Student: What holds this 72-residue minibinder against its target, the bacterial [ribosomal protein bS18]-alanine N-acetyltransferase?

Starting design: MTKEEIIEELERELKELTDEAFDLHHDFDNFERSHSDDDDREEAEEEYNERMGVLNDEMSLLIELIRRLKAQ

Target: MGEEISIRLMDIGDIDGVMAVEEDCFPVPWSRGAFVNELQANQFAYYLVAEAGERIIGYCGVWVIIDEAHITNIAVHSDFRRKGIGEALLTAGLELARTFGAKKLTLEVRVSNKAAQRMYEKHGFERGGVRKRYYTDNQEDAQIMWVMME

Structure prediction before any mutation:
């Protein structure tokens, strides 16, 4: 048996592990305080973690407001990429959104990130509009993608 | 105004607040991932937390009002 991967709701005790993923994935990571506040004060945001054994190896942010959901981020530690962890986080986010009553889930993805776009299409996402210059680091457009759940 | 017209207006207001909340979060995410100065980031985080808190409260109120009107 390979090492077991599990996905669950993030809690305050996970923040150190989440910071390790964040610092690996982003040249300028969110602060610890930013994650703490999102977890404690944003009533509509839910965060999931992926763990291998006791190690946090990925996370996903999902907002659910009445019947609509939005994935805000999916991050996987570089040591664990191309092992299906991002797809597992996406699937768990979809199930969480469905459980809370969402009928539609939307996300944004860089127009250059064809691999993520293909993964989303594999899960039934369709292309919507384009948000111009959505990513300010390089002024890249975002492809909006959405899926109906039922 | 009918009950249905009131509900529709509240739903429009909720959509506007939801869009504002997403825009605020997006702008915050972009700021945090592009600025490393601790003082600038602390200021941005405080503003985000305050504004998002207000939006959360307003959205929660609208959701509850809509829920109560639909239950009548």
């Amino acid at each position: 048996m390979g090492e077991e991967i599990s996905i669950r709701l993030m809690d305050i005790g996970d923040i150190d592990g989440v910071m390790a993923v964040e610092e690996d994935c982003f040249p300028v990571p969110w602060s610890r305080g930013a994650f703490v506040n999102e977890l404690q004060a944003n009533q509509f945001a839910y965060y999931l973690v992926a763990e291998a054994g006791e190690r946090i190896i990925g996370y996903c942010g999902v907002w659910v407001i009445i019947d609509e959901a939005h994935i805000t981020n999916i991050a996987v530690h570089s040591d664990f990429r191309r092992k299906g962890i991002g797809e597992a986080l996406l699937t768990a986010g979809l199930e969480l959104a469905r459980t809370f009553g969402a009928k539609k889930l939307t996300l944004e993805v860089r127009v250059s990130n064809k691999a993520a776009q293909r993964m989303y299409e594999k899960h039934g996402f369709e292309r919507g509009g384009v948000r111009k210059r959505y990513y300010t680091d390089n002024q890249e457009d975002a492809q909006i993608m959405w899926v109906m759940m039922e | 105004m009918t009950k249905e017209e009131i509900i529709e207006e509240l739903e429009r207001e909720l959509k506007e607040l939801t869009d504002e909340a997403f825009d605020l979060h997006h702008d915050f995410d972009n700021f945090e991932r592009s600025h490393s100065d601790d003082d600038d980031r602390e200021e941005a985080e405080e503003e985000y937390n305050e504004r998002m808190g207000v939006l959360n409260d307003e959205m929660s109120l609208l959701i509850e009002l809509i829920r109560r009107l639909k239950a009548q």

Tutor: Two helices make the contacts. The first lies across the target's strand residues W63, I65 and H70 and reaches loops bearing W30 and Y134. The second runs past the target's S31 and N37 to F44 and I66. All structures and binding effects here are computed, so treat them as plausible estimates rather than measurements.

Student: What happens with the binder replacements N56L and I63V?

Tutor: Predicted binding is improved, and this candidate becomes the incumbent, the design that further replacements build on. On helix 2, position 56 gives up a hydrogen bond to the target's Q43 backbone and rests against N42 and F44. V63 keeps isoleucine's contacts with target F44 and I66. Leucine may suit that aromatic neighborhood, though either replacement could be responsible.

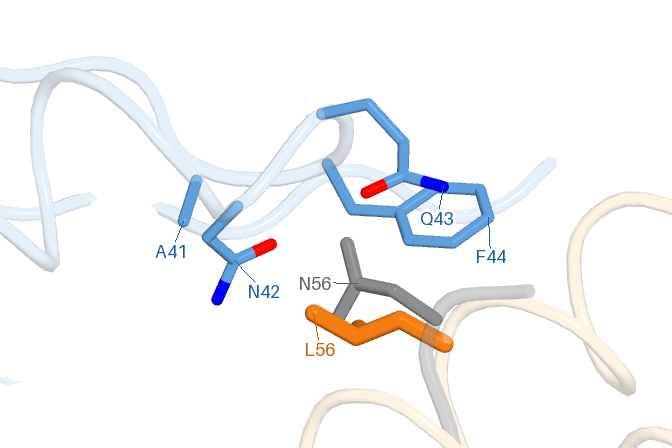
N56L is shown near target N42, Q43 and F44, with the old side chain gray, the new one orange and target residues blue. The close-ups each come from a single predicted structure, whose polar contacts are dashed; the text goes by what most predictions agree on, which may be fewer bonds.

Student: And R33E with R41V?

Tutor: Predicted binding is sharply reduced. On helix 1, R33 forms a salt bridge with target E22 and lies against F26 and W30, while R41 on helix 2 hydrogen-bonds to the target's P29 backbone. Both new side chains contact only target V28. Glutamate's negative charge is presumably a poor match for E22.

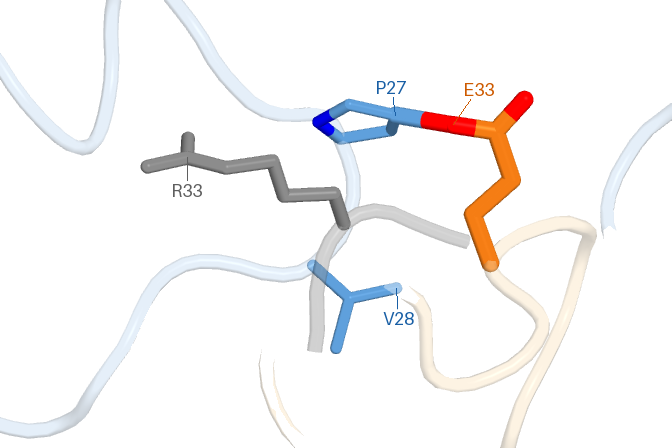
R33E is shown by target P27 and V28, with the old binder overlaid on the new pose.

Student: How does a candidate with K15M and M59A fare?

Tutor: The pair is expected to hurt badly. Position 15, on helix 1, loses a faint contact with target E68. On helix 2, A59 still meets target F44, though alanine probably covers less of the ring than methionine. The contacts alone hardly explain so large a drop.

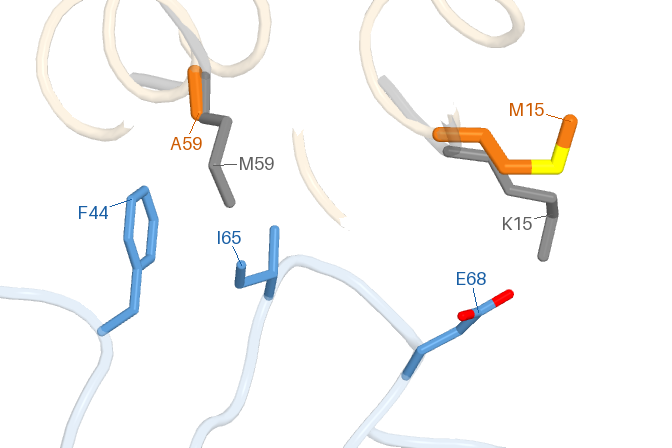
M59A and K15M appear with target F44, I65 and E68.

Student: What about two histidines, K15H and L56H?

Tutor: They reduce predicted binding. H15 grazes target E68 as lysine does, and H56 keeps leucine's partners, but binder V63 loses touch with target F44. A polar ring may suit this patch less well than leucine.

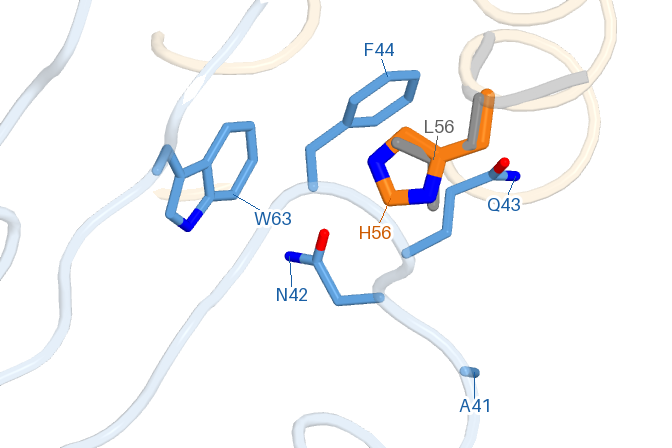
L56H is drawn among target N42, F44 and W63.

Student: Suppose K15R comes with R33E.

Tutor: Predicted binding is greatly reduced. R15 gains a salt bridge to target E68, but position 33 loses its bridge to target E22 and its aromatic neighbors. Binder E32 also lets go of target W30 and S31. The new charge pair apparently cannot make up for these losses.

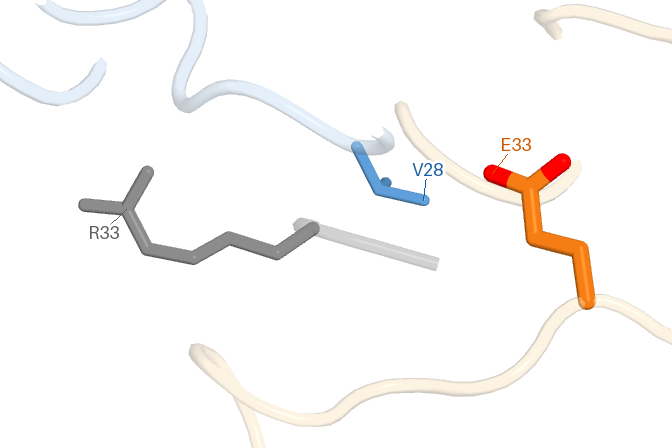
R33E is shown beside target V28, with the old binder superimposed on the new pose.

Student: What do D23Y and R33M do?

Tutor: They are expected to hurt a great deal. On helix 1, D23 has a salt bridge to target R131, whereas tyrosine merely brushes target Y134. M33 trades arginine's partners for target V28. A long, uncharged chain seems no substitute, although losing either salt bridge could matter.

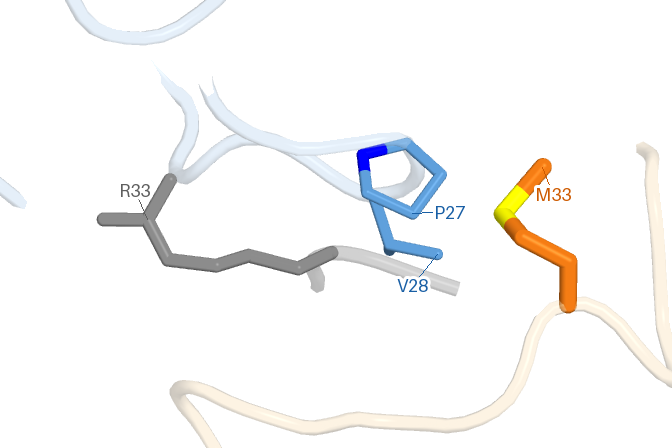
R33M appears near target P27 and V28, with the old binder laid over the new pose.

Student: And smaller residues, R33A and N49G?

Tutor: Predicted binding is reduced. A33 only skims target V28, and glycine removes helix 2's hydrogen bond to target N37. Glycine may also loosen the helix. The contacts don't explain why this drop is milder than with glutamate or methionine at 33.

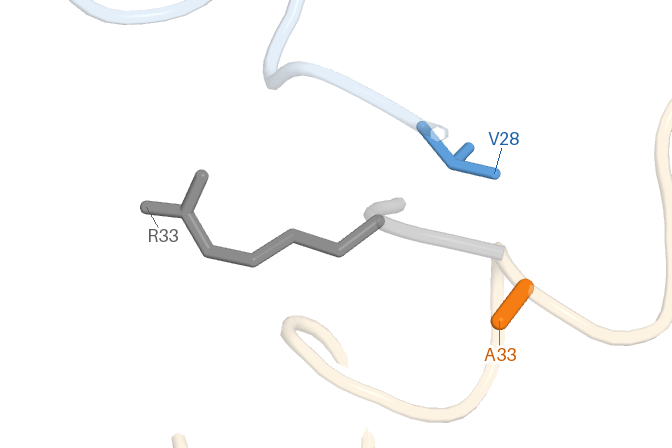
R33A is drawn with target V28, the old binder overlaid on the new pose.

Student: How about H26V with D29L?

Tutor: This candidate's predicted binding is much reduced. On helix 1, H26 hydrogen-bonds to the backbone and side chain of target Y134, and D29 to target W30. The replacements still touch those residues, but hydrocarbon side chains cannot form such bonds. These aromatic residues seem to need polar partners as well as cover.

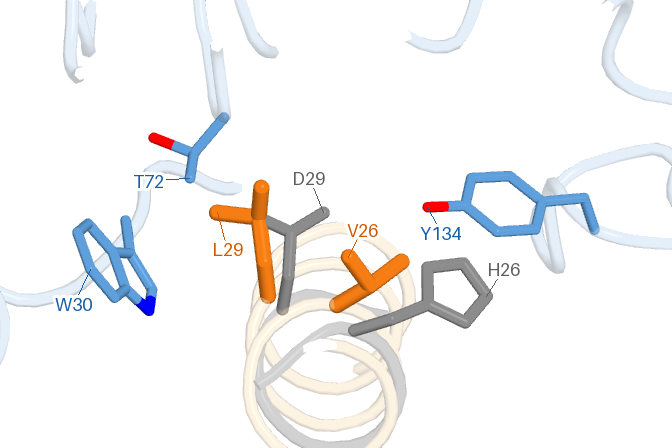
H26V and D29L are shown with target W30, T72 and Y134.

Student: What comes of T18Y and H35Y?

Tutor: They are expected to hurt. Where T18 scarcely reaches target I65, tyrosine spreads over W63, I65 and H70 and hydrogen-bonds to H70. Y35, in the binder's loop, settles against target V28. However, binder V63 and I66 both lose the target's I66, so the added bulk may displace helix 2.

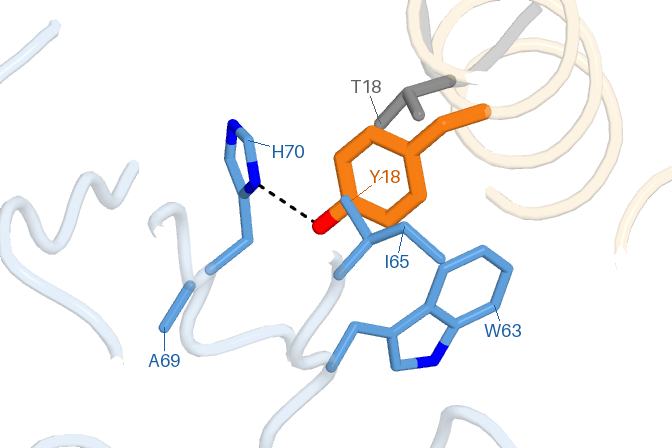
T18Y appears beside target W63, I65 and H70.

Student: And H25L together with N30Q?

Tutor: Predicted binding is essentially unchanged, so the incumbent stays. On helix 1, L25 meets target W30, W63 and T72 just as histidine does. Q30 hydrogen-bonds to target T136, where asparagine bonds to the Y134 backbone. These could be even exchanges, or effects that cancel.

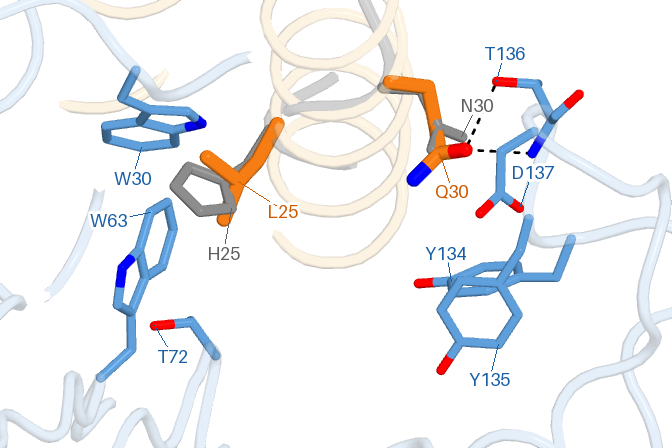
H25L and N30Q are drawn with target W30, W63, T72, Y134 and T136.

Student: What if the replacements are H26N and L56A?

Tutor: Predicted binding is strongly reduced. N26 keeps a hydrogen bond to the side chain of target Y134 but loses the backbone bond. A56 still touches target F44, with Q43 replacing N42, while binder L14 and A21 lose target I65 and W63 respectively. Both helices may be seated less snugly.

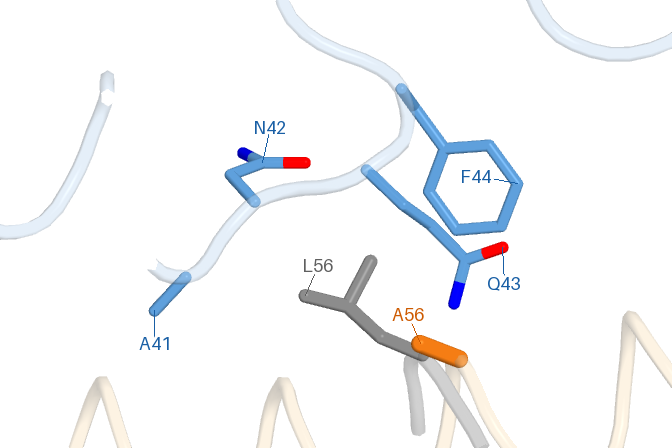
L56A is shown next to target N42, Q43 and F44.

Student: How do L56T and S60W compare with the incumbent?

Tutor: Together they are expected to hurt. T56 keeps target F44 but loses N42. One turn along helix 2, tryptophan exchanges serine's hydrogen bond to target Q43 for contact with F44. That extra aromatic surface apparently does not repay what is lost.

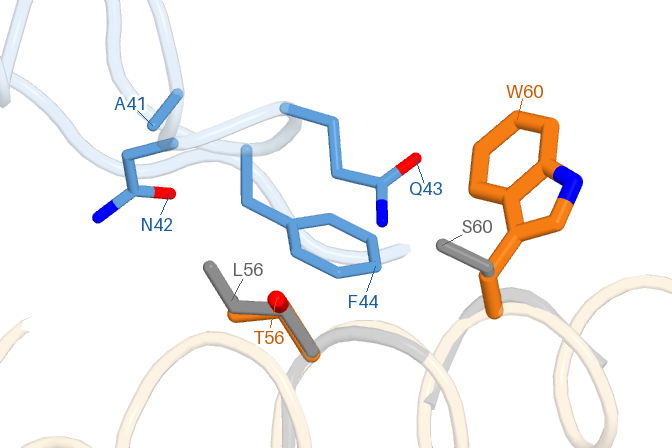
L56T and S60W appear with target N42, Q43 and F44.

Student: And E45T with S60V?

Tutor: These reduce predicted binding. On helix 2, E45 hydrogen-bonds to target S31, while the shorter threonine finds no lasting partner. V60 rests on target Q43 and F44 without serine's hydrogen bond. Either missing polar contact could account for the result.

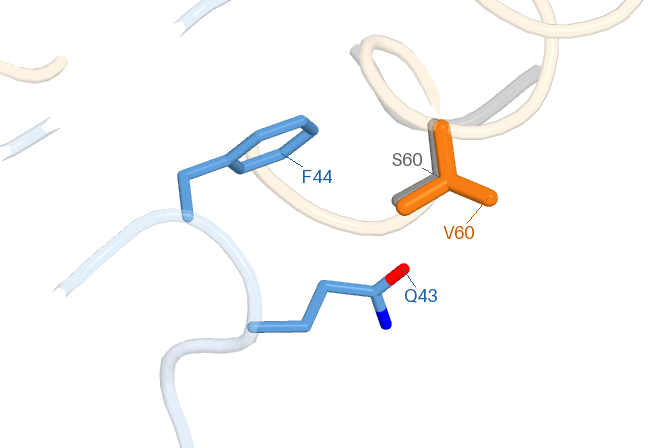
S60V is drawn beside target Q43 and F44.

Student: What is the prediction for E32A and L56F?

Tutor: The combination is expected to hurt. F56 keeps leucine's partners and also reaches target W63. On helix 1, though, E32 lies against target W30 and hydrogen-bonds to the S31 backbone, and alanine only brushes that loop. This loss may dominate, or phenylalanine may fit poorly despite its reach.

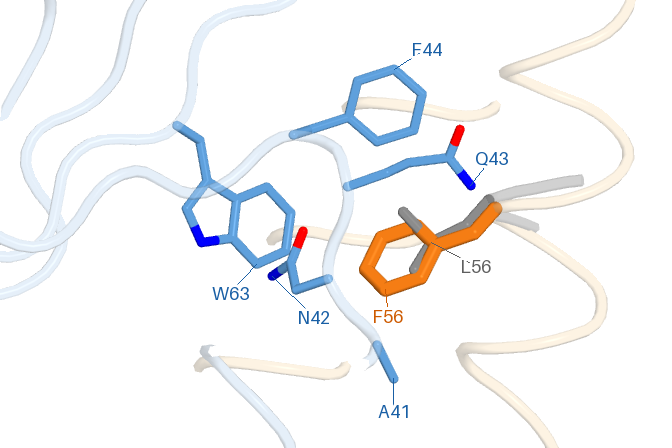
L56F is shown among target N42, F44 and W63.

Student: What about D23E and R33F?

Tutor: Predicted binding is severely reduced. Binder E23 retains its charge yet loses the salt bridge to target R131, suggesting that length matters too. F33 contacts target V28 instead of E22, F26 and W30, and binder E32 again loses its hold on the target's loop.

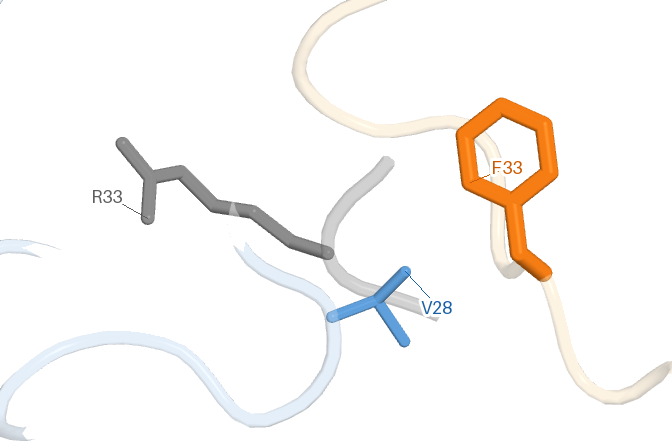
R33F appears by target V28, with the old binder superimposed on the new pose.

Student: And F22L with N30Q?

Tutor: Predicted binding is improved, making this candidate the incumbent. On helix 1, L22 keeps phenylalanine's contacts with target W63 and H70, and binder T18 regains target I65. Q30 again swaps a hydrogen bond to target Y134 for bonds to T136's backbone and side chain. Leucine may let the helix settle closer, but neither replacement appears alone, so the credit stays shared.

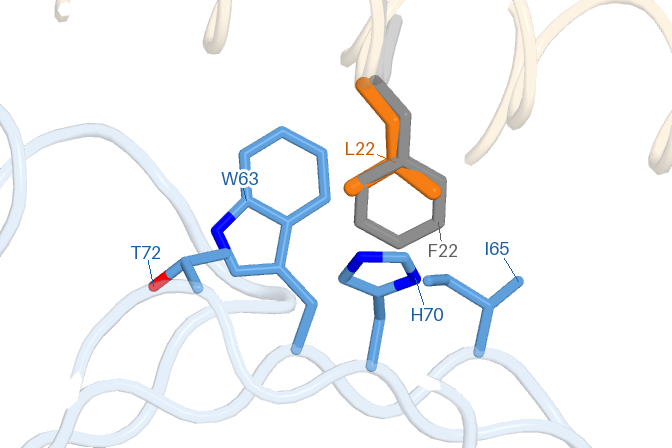
F22L is drawn with target W63, I65, H70 and T72.

Student: Which design comes out best overall?

Tutor: The one carrying F22L, N30Q, N56L and I63V. Its predicted binding is greatly improved over the start, and its interface is modelled with confidence.

Final design: MTKEEIIEELERELKELTDEALDLHHDFDQFERSHSDDDDREEAEEEYNERMGVLLDEMSLLVELIRRLKAQ

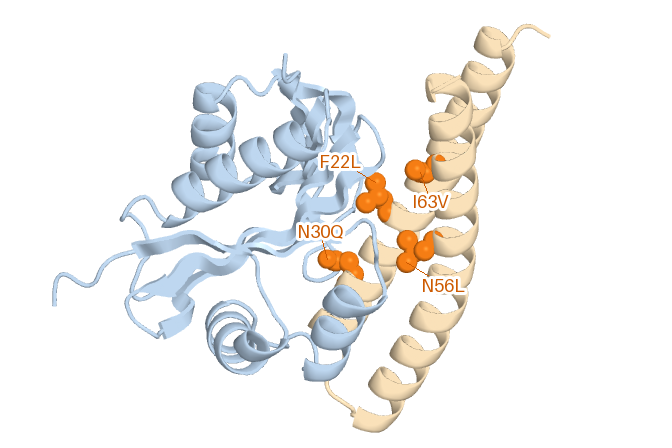
The whole final complex shows the target in pale blue and the binder in pale orange, with side chains that differ from the start as orange spheres.

Student: So what does this target want from a binder?

Tutor: The predictions favor moderately sized nonpolar side chains over the target's hydrophobic patches: binder L22 against target W63 and H70, and binder L56, M59 and V63 around target F44. Position 25 appears to accept histidine or leucine.

They also favor well-placed polar groups. Binder R33 pairs with target E22, and binder D23 with target R131. Hydrogen bonds run from binder H26, D29 and Q30 to target Y134, W30 and T136 respectively, from binder E32 and E45 to target S31, and from binder S60 to target Q43.

They disfavor replacing R33, trading those hydrogen bonds for plain hydrocarbon contact, trimming 56 or 59 to alanine, and adding large aromatics merely to gain contacts. Since every candidate changes two positions, each single-residue preference remains an inference.